# Edits to a minibinder against a Eubacteriales acyl-CoA N-acyltransferase

The target is an acyl-CoA N-acyltransferase from Eubacteriales.

Target sequence: MGVELKKITHKDIDDFKLIQKWNNDNSIKYLLRPNFKEGEIEDIILEELIEGTRINEYKHTYMIVENDKKVGFVTINTNFKMLFNESDDTAWISICVGDNKCRGKGIGLKVMKLLEDKVMKLGKNKIELGVFEYNTKAINFYKKNGYKAIGKSENFVYYNGNWYSDIRMEKQINL

Starting binder sequence: MEERLRELVEKVIENFESEEVSVVDYDVEVLDDGSVEVSLLLYDAETDTYREKVVVVPASKLNNFAQWVYYLFLNGRF

A model of the two together, with the target as the first chain:
Amino acid sequence: MGVELKKITHKDIDDFKLIQKWNNDNSIKYLLRPNFKEGEIEDIILEELIEGTRINEYKHTYMIVENDKKVGFVTINTNFKMLFNESDDTAWISICVGDNKCRGKGIGLKVMKLLEDKVMKLGKNKIELGVFEYNTKAINFYKKNGYKAIGKSENFVYYNGNWYSDIRMEKQINL
Amino acid sequence: MEERLRELVEKVIENFESEEVSVVDYDVEVLDDGSVEVSLLLYDAETDTYREKVVVVPASKLNNFAQWVYYLFLNGRF
């Protein structure tokens, strides 16, 4: 069996409920969502997630499926307008492995390879992403997978009493 | 200043293209405390209705204005 990426749309309500669950999970929510206030981040409601997909035809959402179990999600945005290095050849991505039991088993590497293949099939040859400064595990994961830091947005997100940067990272795929 | 903020909002709006929901108008207002209020007018073609969505970027965060508008409008990323 193994790992696959299953494309979903805003009509896949049960999948978005699972995405909502992960976005509201206290153990990971500050890794997934920016907190823009000095306080606790509010729970995200299903309608907000659905609207974010409905309004943006360039955002492609996939569930990560491991052995028939949905364990996370990825997004690929082919029209992100806030790139540090503007280019028609660049996709913006995000990755969430929501199931805590799956972390550290090499699933991240498999997901990254599948995601990069999807990006190429969407006609892009470069990837840009943002990662919060305090998310050191994700930063190390991206570096291990060939991503390099290209800059940061300082004082961007609030976490645990402080304001942190959003680190911008980039990788050229399939020259 | 306000002209540049409007240019940045227009760039944020360029992220959104959809047959179902569109941003059809916007407004930008610099408030007395230096924060910036951005309103987006959305049209939903499935219901033939309009709705307004309002976000506020604090004065201390204007160096990240466009990104904050984008993420506040979408309530984060996923």

All structures and outcomes described here are computed predictions, and none is a measurement.

## p.Ala66Pro

With p.Ala66Pro, the binder is predicted to bind less readily than the starting design, which remains the baseline. Either residue at this position in helix 2 only grazes target Met82. The losses lie elsewhere: binder Asn15 leaves target Met82, binder Gln67 loses its hydrogen bond to target Arg168, and binder Phe78 leaves target Leu49. Proline restricts the backbone and may shift how the helix sits.

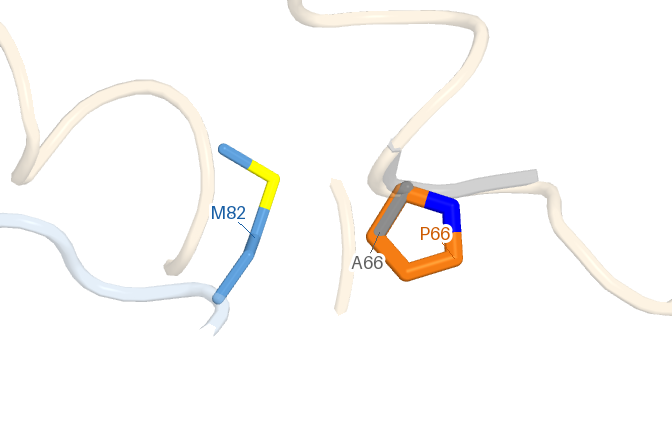
The p.Ala66Pro edit beside target Met82, with the old side chain in gray, the new one in orange and the target residue in blue. Throughout, dashed lines are the polar contacts of just the one model drawn; some don't hold up in repeat predictions, and the text doesn't count them.

## p.Asp44Glu, p.Lys61Trp and p.Leu74Val

Together, p.Asp44Glu, p.Lys61Trp and p.Leu74Val strongly disfavor predicted binding and are dropped. In the baseline, binder Asp44 on strand 2 forms a salt bridge with target Arg54. In the binder's loops, Lys61 hydrogen-bonds to the backbone of target Asn155 and rests on target Trp163, while Leu74 brushes target Gly52 and Ile55.

The candidate cannot be placed reliably on the target. A longer acid may misalign the salt bridge, and tryptophan may fit poorly where lysine did, but the effects cannot be separated.

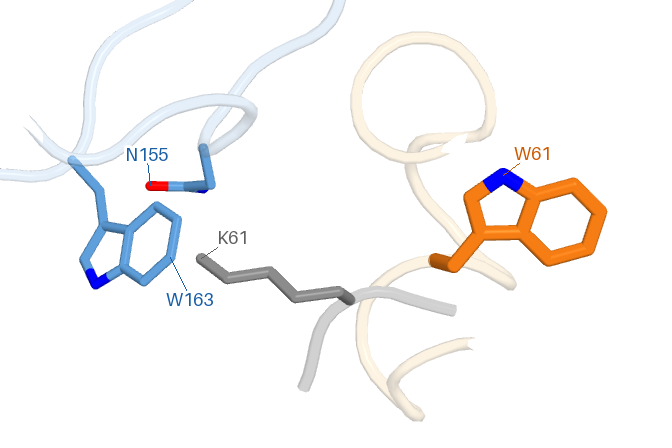
The p.Lys61Trp edit, overlaid on the earlier design's pose, with target Asn155 and Trp163.

## p.Phe16Met and p.Ser18Ile

The candidate carrying p.Phe16Met and p.Ser18Ile falls far short of the baseline in predicted binding and is set aside. Both original loop residues lie against target Ile55. Binder Phe16 also contacts target Asn56, and binder Ser18 hydrogen-bonds to the backbone of target Arg54. No dependable bound arrangement emerges after the edits. Losing either the flat ring or the serine hydroxyl could unsettle this loop.

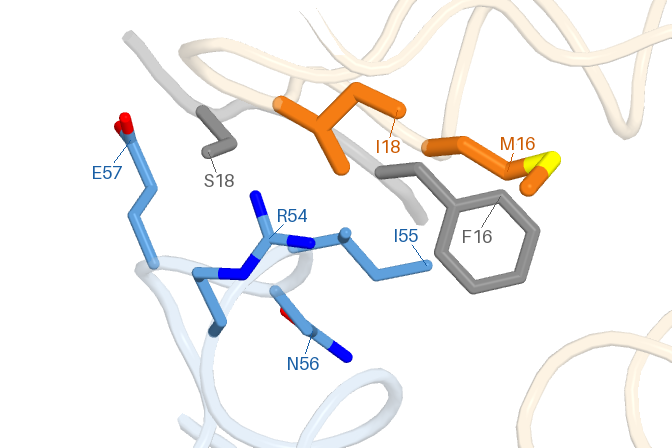
The p.Ser18Ile and p.Phe16Met edits with target Arg54, Ile55, Asn56 and Glu57.

## p.Phe16Ser and p.Asn75Tyr

Once p.Phe16Ser and p.Asn75Tyr are introduced, the modelled interaction weakens sharply, so the baseline stands. These loop edits replace the ring lying on target Ile55 and Asn56 and the amide lying on target Glu48. The candidate's placement is too uncertain to assign new contacts. Serine is probably too small and polar to cover the isoleucine, although the bulky tyrosine may also contribute.

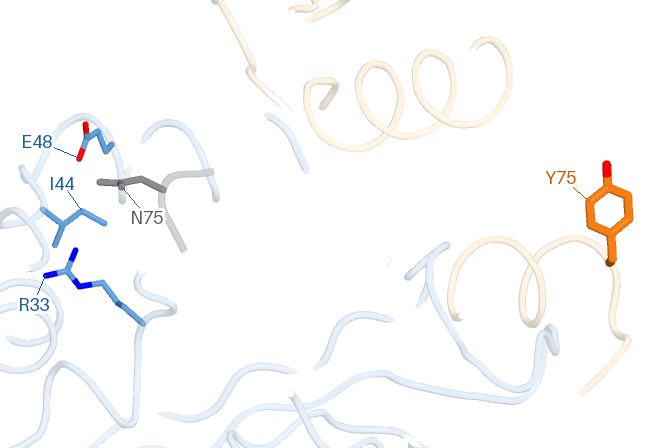
The p.Asn75Tyr edit, overlaid on the earlier design's pose, with target Arg33, Ile44 and Glu48.

## p.Lys11Asn

The edit p.Lys11Asn makes the binder's predicted hold much looser and is discarded. From helix 1, binder Lys11 lies along target Lys81 and forms a salt bridge with target Glu86. Asparagine, shorter and neutral, loses the bridge and scarcely reaches the lysine, suggesting that both length and charge matter. Binder Asn15, Gln67 and Phe78 also lose contacts with target Met82, Arg168 and Thr75, respectively.

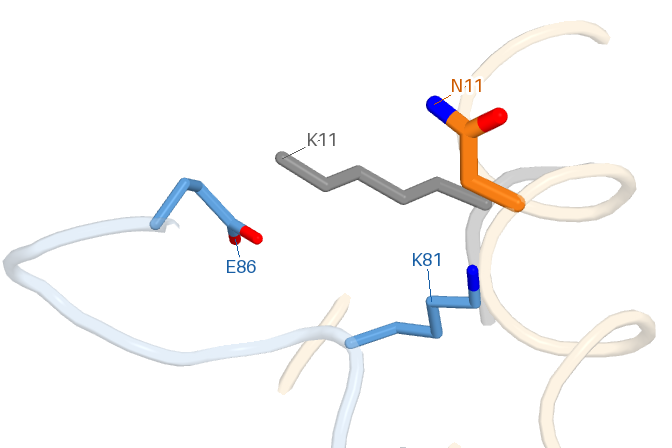
The p.Lys11Asn edit with target Lys81 and Glu86.

## p.Glu17Arg and p.Phe78His

Relative to the baseline, p.Glu17Arg and p.Phe78His give a better predicted binder, and both loop edits are carried forward. Binder Arg17 keeps the backbone hydrogen bonds to target Ile55 and Glu57 and the contacts with target Tyr58. It adds packing against target Glu57, whose charge may suit arginine better than glutamate.

At the binder's C terminus, His78 settles on target Phe132, whereas Phe78 lay against target Leu49, Lys59, Phe73 and Thr75. Either edit could account for the gain.

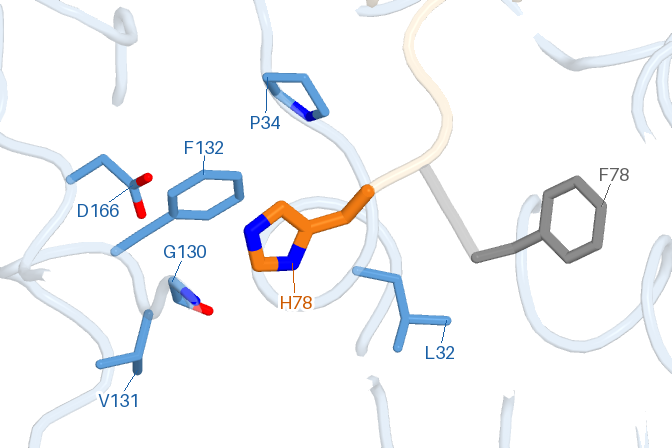
The p.Phe78His edit, with the old binder overlaid on the new pose, near target Leu32, Pro34, Phe132 and Asp166.

## p.Lys11Val, p.Tyr71Leu and p.His78Lys

With p.Lys11Val, p.Tyr71Leu and p.His78Lys, the binder is expected to bind far less readily, and the baseline is retained. The edits remove the charge paired with target Glu86, the helix 2 ring resting on target Pro34, Phe36 and Phe156, and the imidazole against target Phe132. No trustworthy complex is obtained. The result agrees with that of p.Lys11Asn, but losing either ring could matter too.

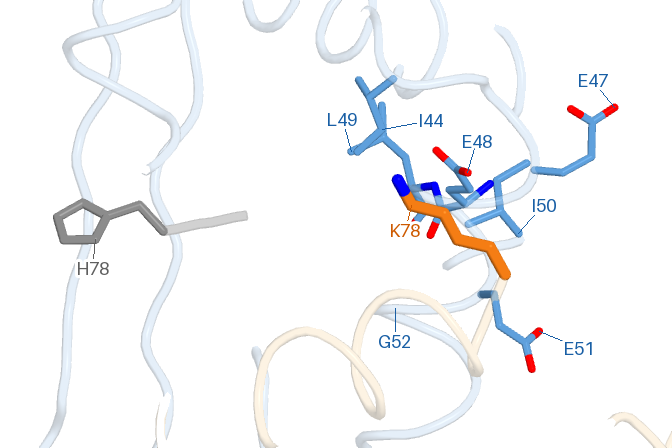
The p.His78Lys edit, overlaid on the earlier design's pose, with target Ile44 and Glu47 through Gly52.

## p.Phe16Tyr

The loop edit p.Phe16Tyr strongly disfavors computed binding and is not kept. Both rings contact target Ile55, but nearby hydrogen bonds disappear: those from binder Glu14, Asn15 and Glu20 to target Asn79, Lys81 and His10, respectively. Binder Glu14 gains a salt bridge with target Lys81, while binder Arg51 approaches the like charge of target Arg54. Accommodating the added hydroxyl may displace the surrounding segment.

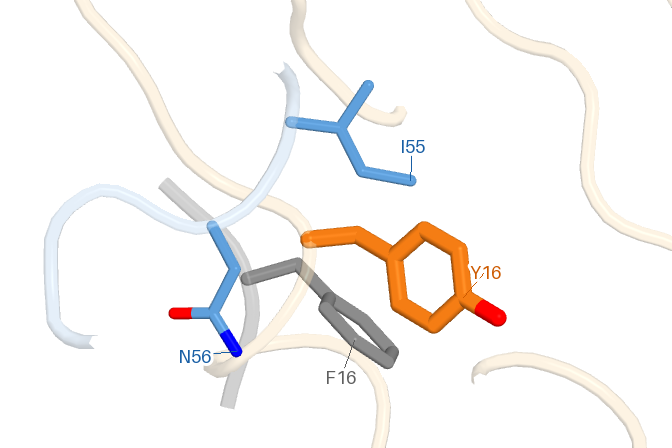
The p.Phe16Tyr edit with target Ile55 and Asn56.

## p.Gln67Met

The p.Gln67Met candidate outperforms the baseline in predicted binding and replaces it. In helix 2, binder Gln67 contacts target Met82 and Phe156 and hydrogen-bonds to target Ser153 and Arg168. Methionine gives up those bonds but extends the packing to target Phe80 and Trp92. Binder Asn64 also gains a hydrogen bond to the backbone of target Asn155. This largely aromatic pocket appears to suit a flexible nonpolar side chain better than an amide.

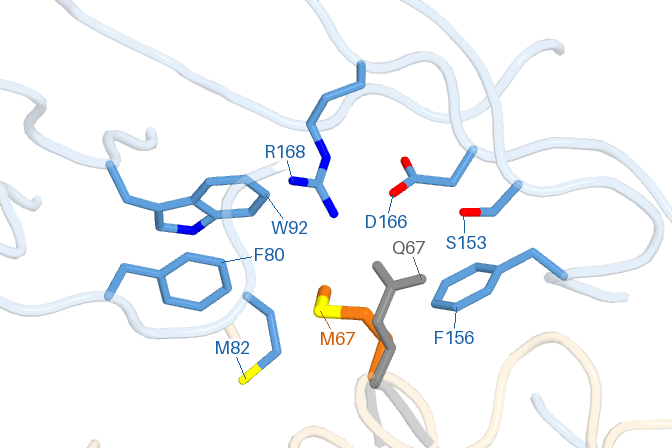
The p.Gln67Met edit with target Phe80, Met82, Trp92, Ser153, Phe156 and Arg168.

## p.Asn15Tyr, p.Val23Ala and p.Lys61Arg

Once p.Asn15Tyr, p.Val23Ala and p.Lys61Arg are introduced, the predicted interaction weakens greatly, and the edits are dropped. Binder Tyr15 in helix 1 keeps asparagine's contacts with target Lys81 and Met82 and adds target Asn56, Asn77, Asn79 and Phe80. Binder Ala23 on strand 1 loses a glancing contact with target Ile55, while binder Arg61 reproduces lysine's contacts.

Meanwhile, binder Glu14 loses its hydrogen bond to target Asn79, and binder Arg17 stops packing against target Glu57 and Tyr58. The tyrosine may gain contacts at its neighbors' expense, though it is not tested alone.

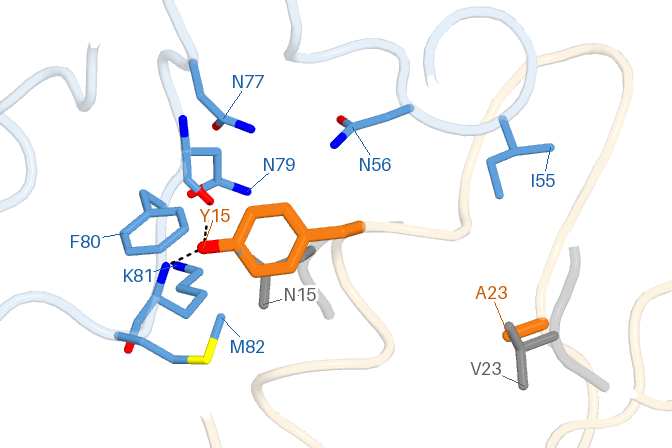
The p.Asn15Tyr and p.Val23Ala edits with target Ile55, Asn56, Asn77 and Asn79 through Met82.

## p.Trp68Tyr, p.Asn75Lys and p.Arg77Pro

The combination of p.Trp68Tyr, p.Asn75Lys and p.Arg77Pro tightens the modelled hold and becomes the baseline. Binder Tyr68 in helix 2 retains target Phe36 and Phe156 but releases target Trp163. In the binder's tail, Lys75 exchanges a hydrogen bond to target Glu48 for salt bridges with target Glu42 and Glu48, and lies along target Ile44. Binder Pro77 sits on target Leu32 and Phe73, whereas arginine lay on target Glu48.

Binder Lys53, Leu74 and His78 gain, respectively, a salt bridge with target Glu51, packing against target Ile55 and backbone pairing with target Leu32. Binder Tyr71 leaves target Phe156. Matched charges and a stiffer tail plausibly help, but no edit is isolated.

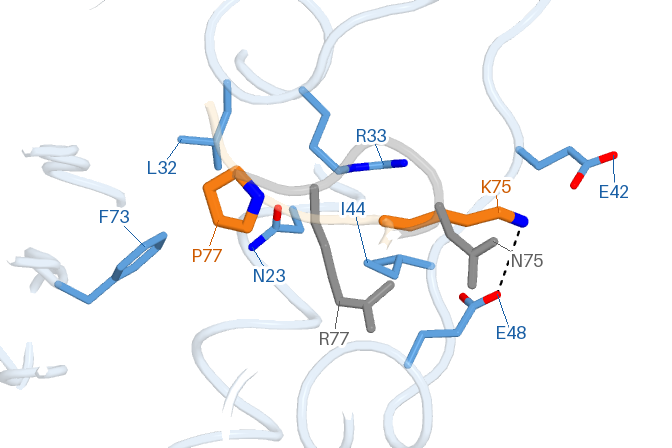
The p.Arg77Pro and p.Asn75Lys edits with target Leu32, Glu42, Ile44, Glu48 and Phe73.

## p.Arg17Glu, p.Tyr70Phe and p.Pro77Arg

Relative to the baseline, p.Arg17Glu, p.Tyr70Phe and p.Pro77Arg give a much poorer predicted binder and are discarded. Binder Phe70 in helix 2 preserves packing against target Phe80 and Met82. Binder Glu17 loses the backbone pairing and only skims target Tyr58, while binder Arg77 trades proline's packing for faint contact with target Leu32, Arg33 and Ser94. Binder Lys75 also loses its bridge to target Glu42.

The reversions seem the likelier causes. However, Glu17 makes the backbone pairing in the starting design, so its effect probably depends on context.

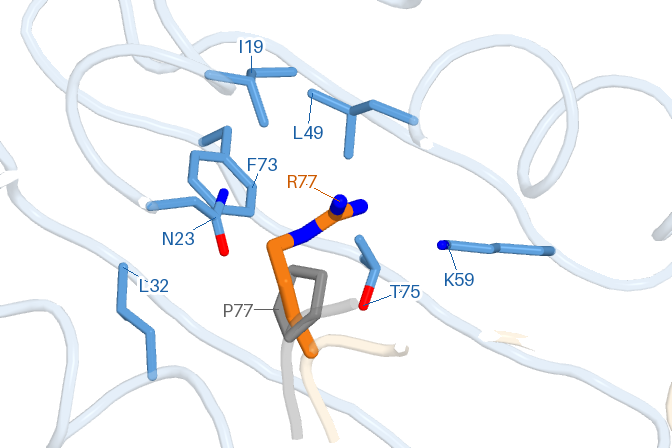
The p.Pro77Arg edit with target Asn23, Leu32, Leu49 and Phe73.

## p.Ser60His

With p.Ser60His, the binder is predicted to bind about as before, and the baseline keeps serine. Neither residue makes lasting contact with the target from this loop position, which probably explains the tolerance.

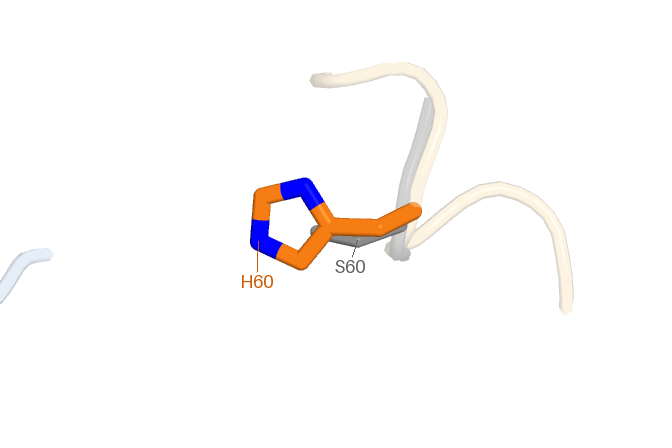
The p.Ser60His edit, with no target residue near enough to be drawn.

## p.Lys75Arg

The tail edit p.Lys75Arg has a roughly neutral influence on predicted binding, so lysine stays. Arginine retains target Ile44 and Glu48, but replaces the salt bridge to target Glu42 with hydrogen bonds to the backbone of target Glu42 and Asp43. It also nears the positive charge of target Arg33. Binder Pro77 gains contact with target Asn23, and binder Lys53 loses its bridge to target Glu51. These gains and losses appear to cancel.

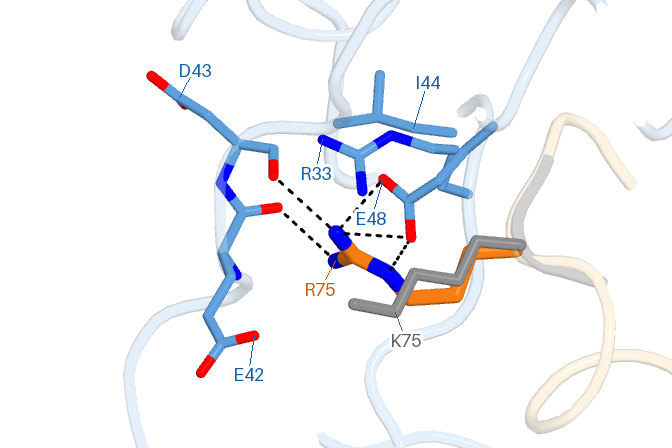
The p.Lys75Arg edit with target Arg33, Glu42, Asp43, Ile44 and Glu48.

## p.Glu14Lys, p.Asn15Arg and p.Leu42Val

The candidate with p.Glu14Lys, p.Asn15Arg and p.Leu42Val greatly underperforms the baseline in computed binding and is rejected. In helix 1, binder Lys14 loses glutamate's contacts with target Asn79 and Lys81. Binder Arg15 touches both, but loses the hydrogen bond to the backbone of target Lys81 and brings a like charge beside it. Binder Val42 on strand 2 remains peripheral, near target Ile55. Repulsion around target Lys81 is a plausible cause, though not an isolated one.

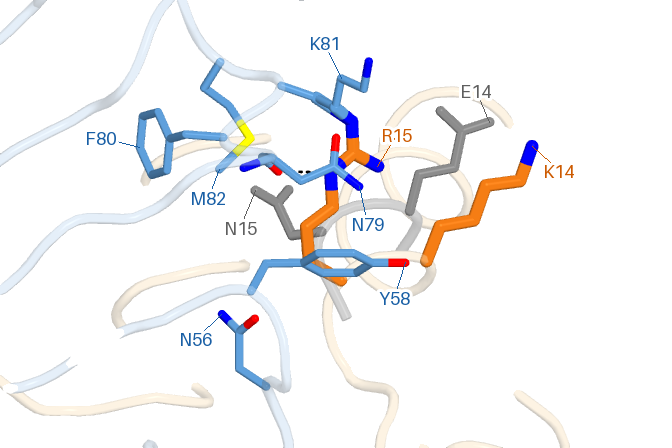
The p.Asn15Arg and p.Glu14Lys edits with target Asn56, Tyr58 and Asn79 through Met82.

## Final design: p.Glu17Arg, p.Gln67Met, p.Trp68Tyr, p.Asn75Lys, p.Arg77Pro and p.Phe78His

The best design carries these six edits. It is predicted to bind far better than the starting design, and its interface is modelled with confidence.

Final binder sequence: MEERLRELVEKVIENFRSEEVSVVDYDVEVLDDGSVEVSLLLYDAETDTYREKVVVVPASKLNNFAMYVYYLFLKGPH

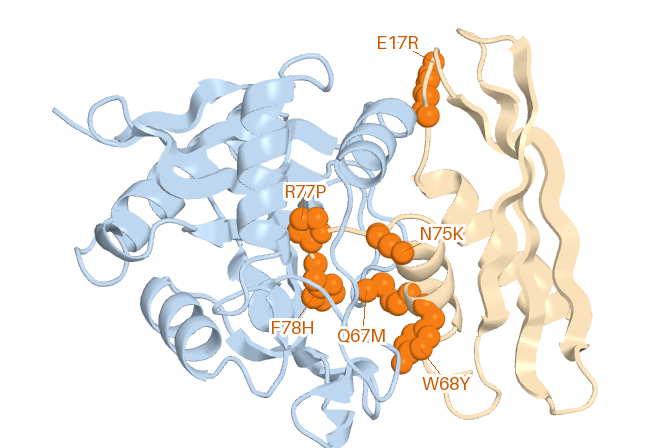
The final complex, with the target in pale blue, the binder in pale orange and the side chains that differ from the start as orange spheres.

In binder helix 2, the predictions favor methionine at position 67 for the pocket of target Phe80, Met82, Trp92 and Phe156, flanked by aromatic rings at binder positions 68, 70 and 71. In the tail, they favor a long cation at 75, near target Glu42 and Glu48, together with Pro77 and His78. That histidine pairs its backbone with target Leu32 and hydrogen-bonds to target Asp166.

Toward the binder's N terminus, they favor Lys11 opposite target Glu86, phenylalanine at 16 against target Ile55, and preserved hydrogen bonds from Glu14, Asn15, Arg17 and Ser18. Binder Glu20 and Asp44 complement target Arg54, while binder Arg51 and Lys53 complement target Glu51.

The predictions argue against proline at binder position 66 and against the tested replacements of Lys11 and Phe16. Combined edits also suggest avoiding bulk at binder position 15 and added positive charge beside target Lys81.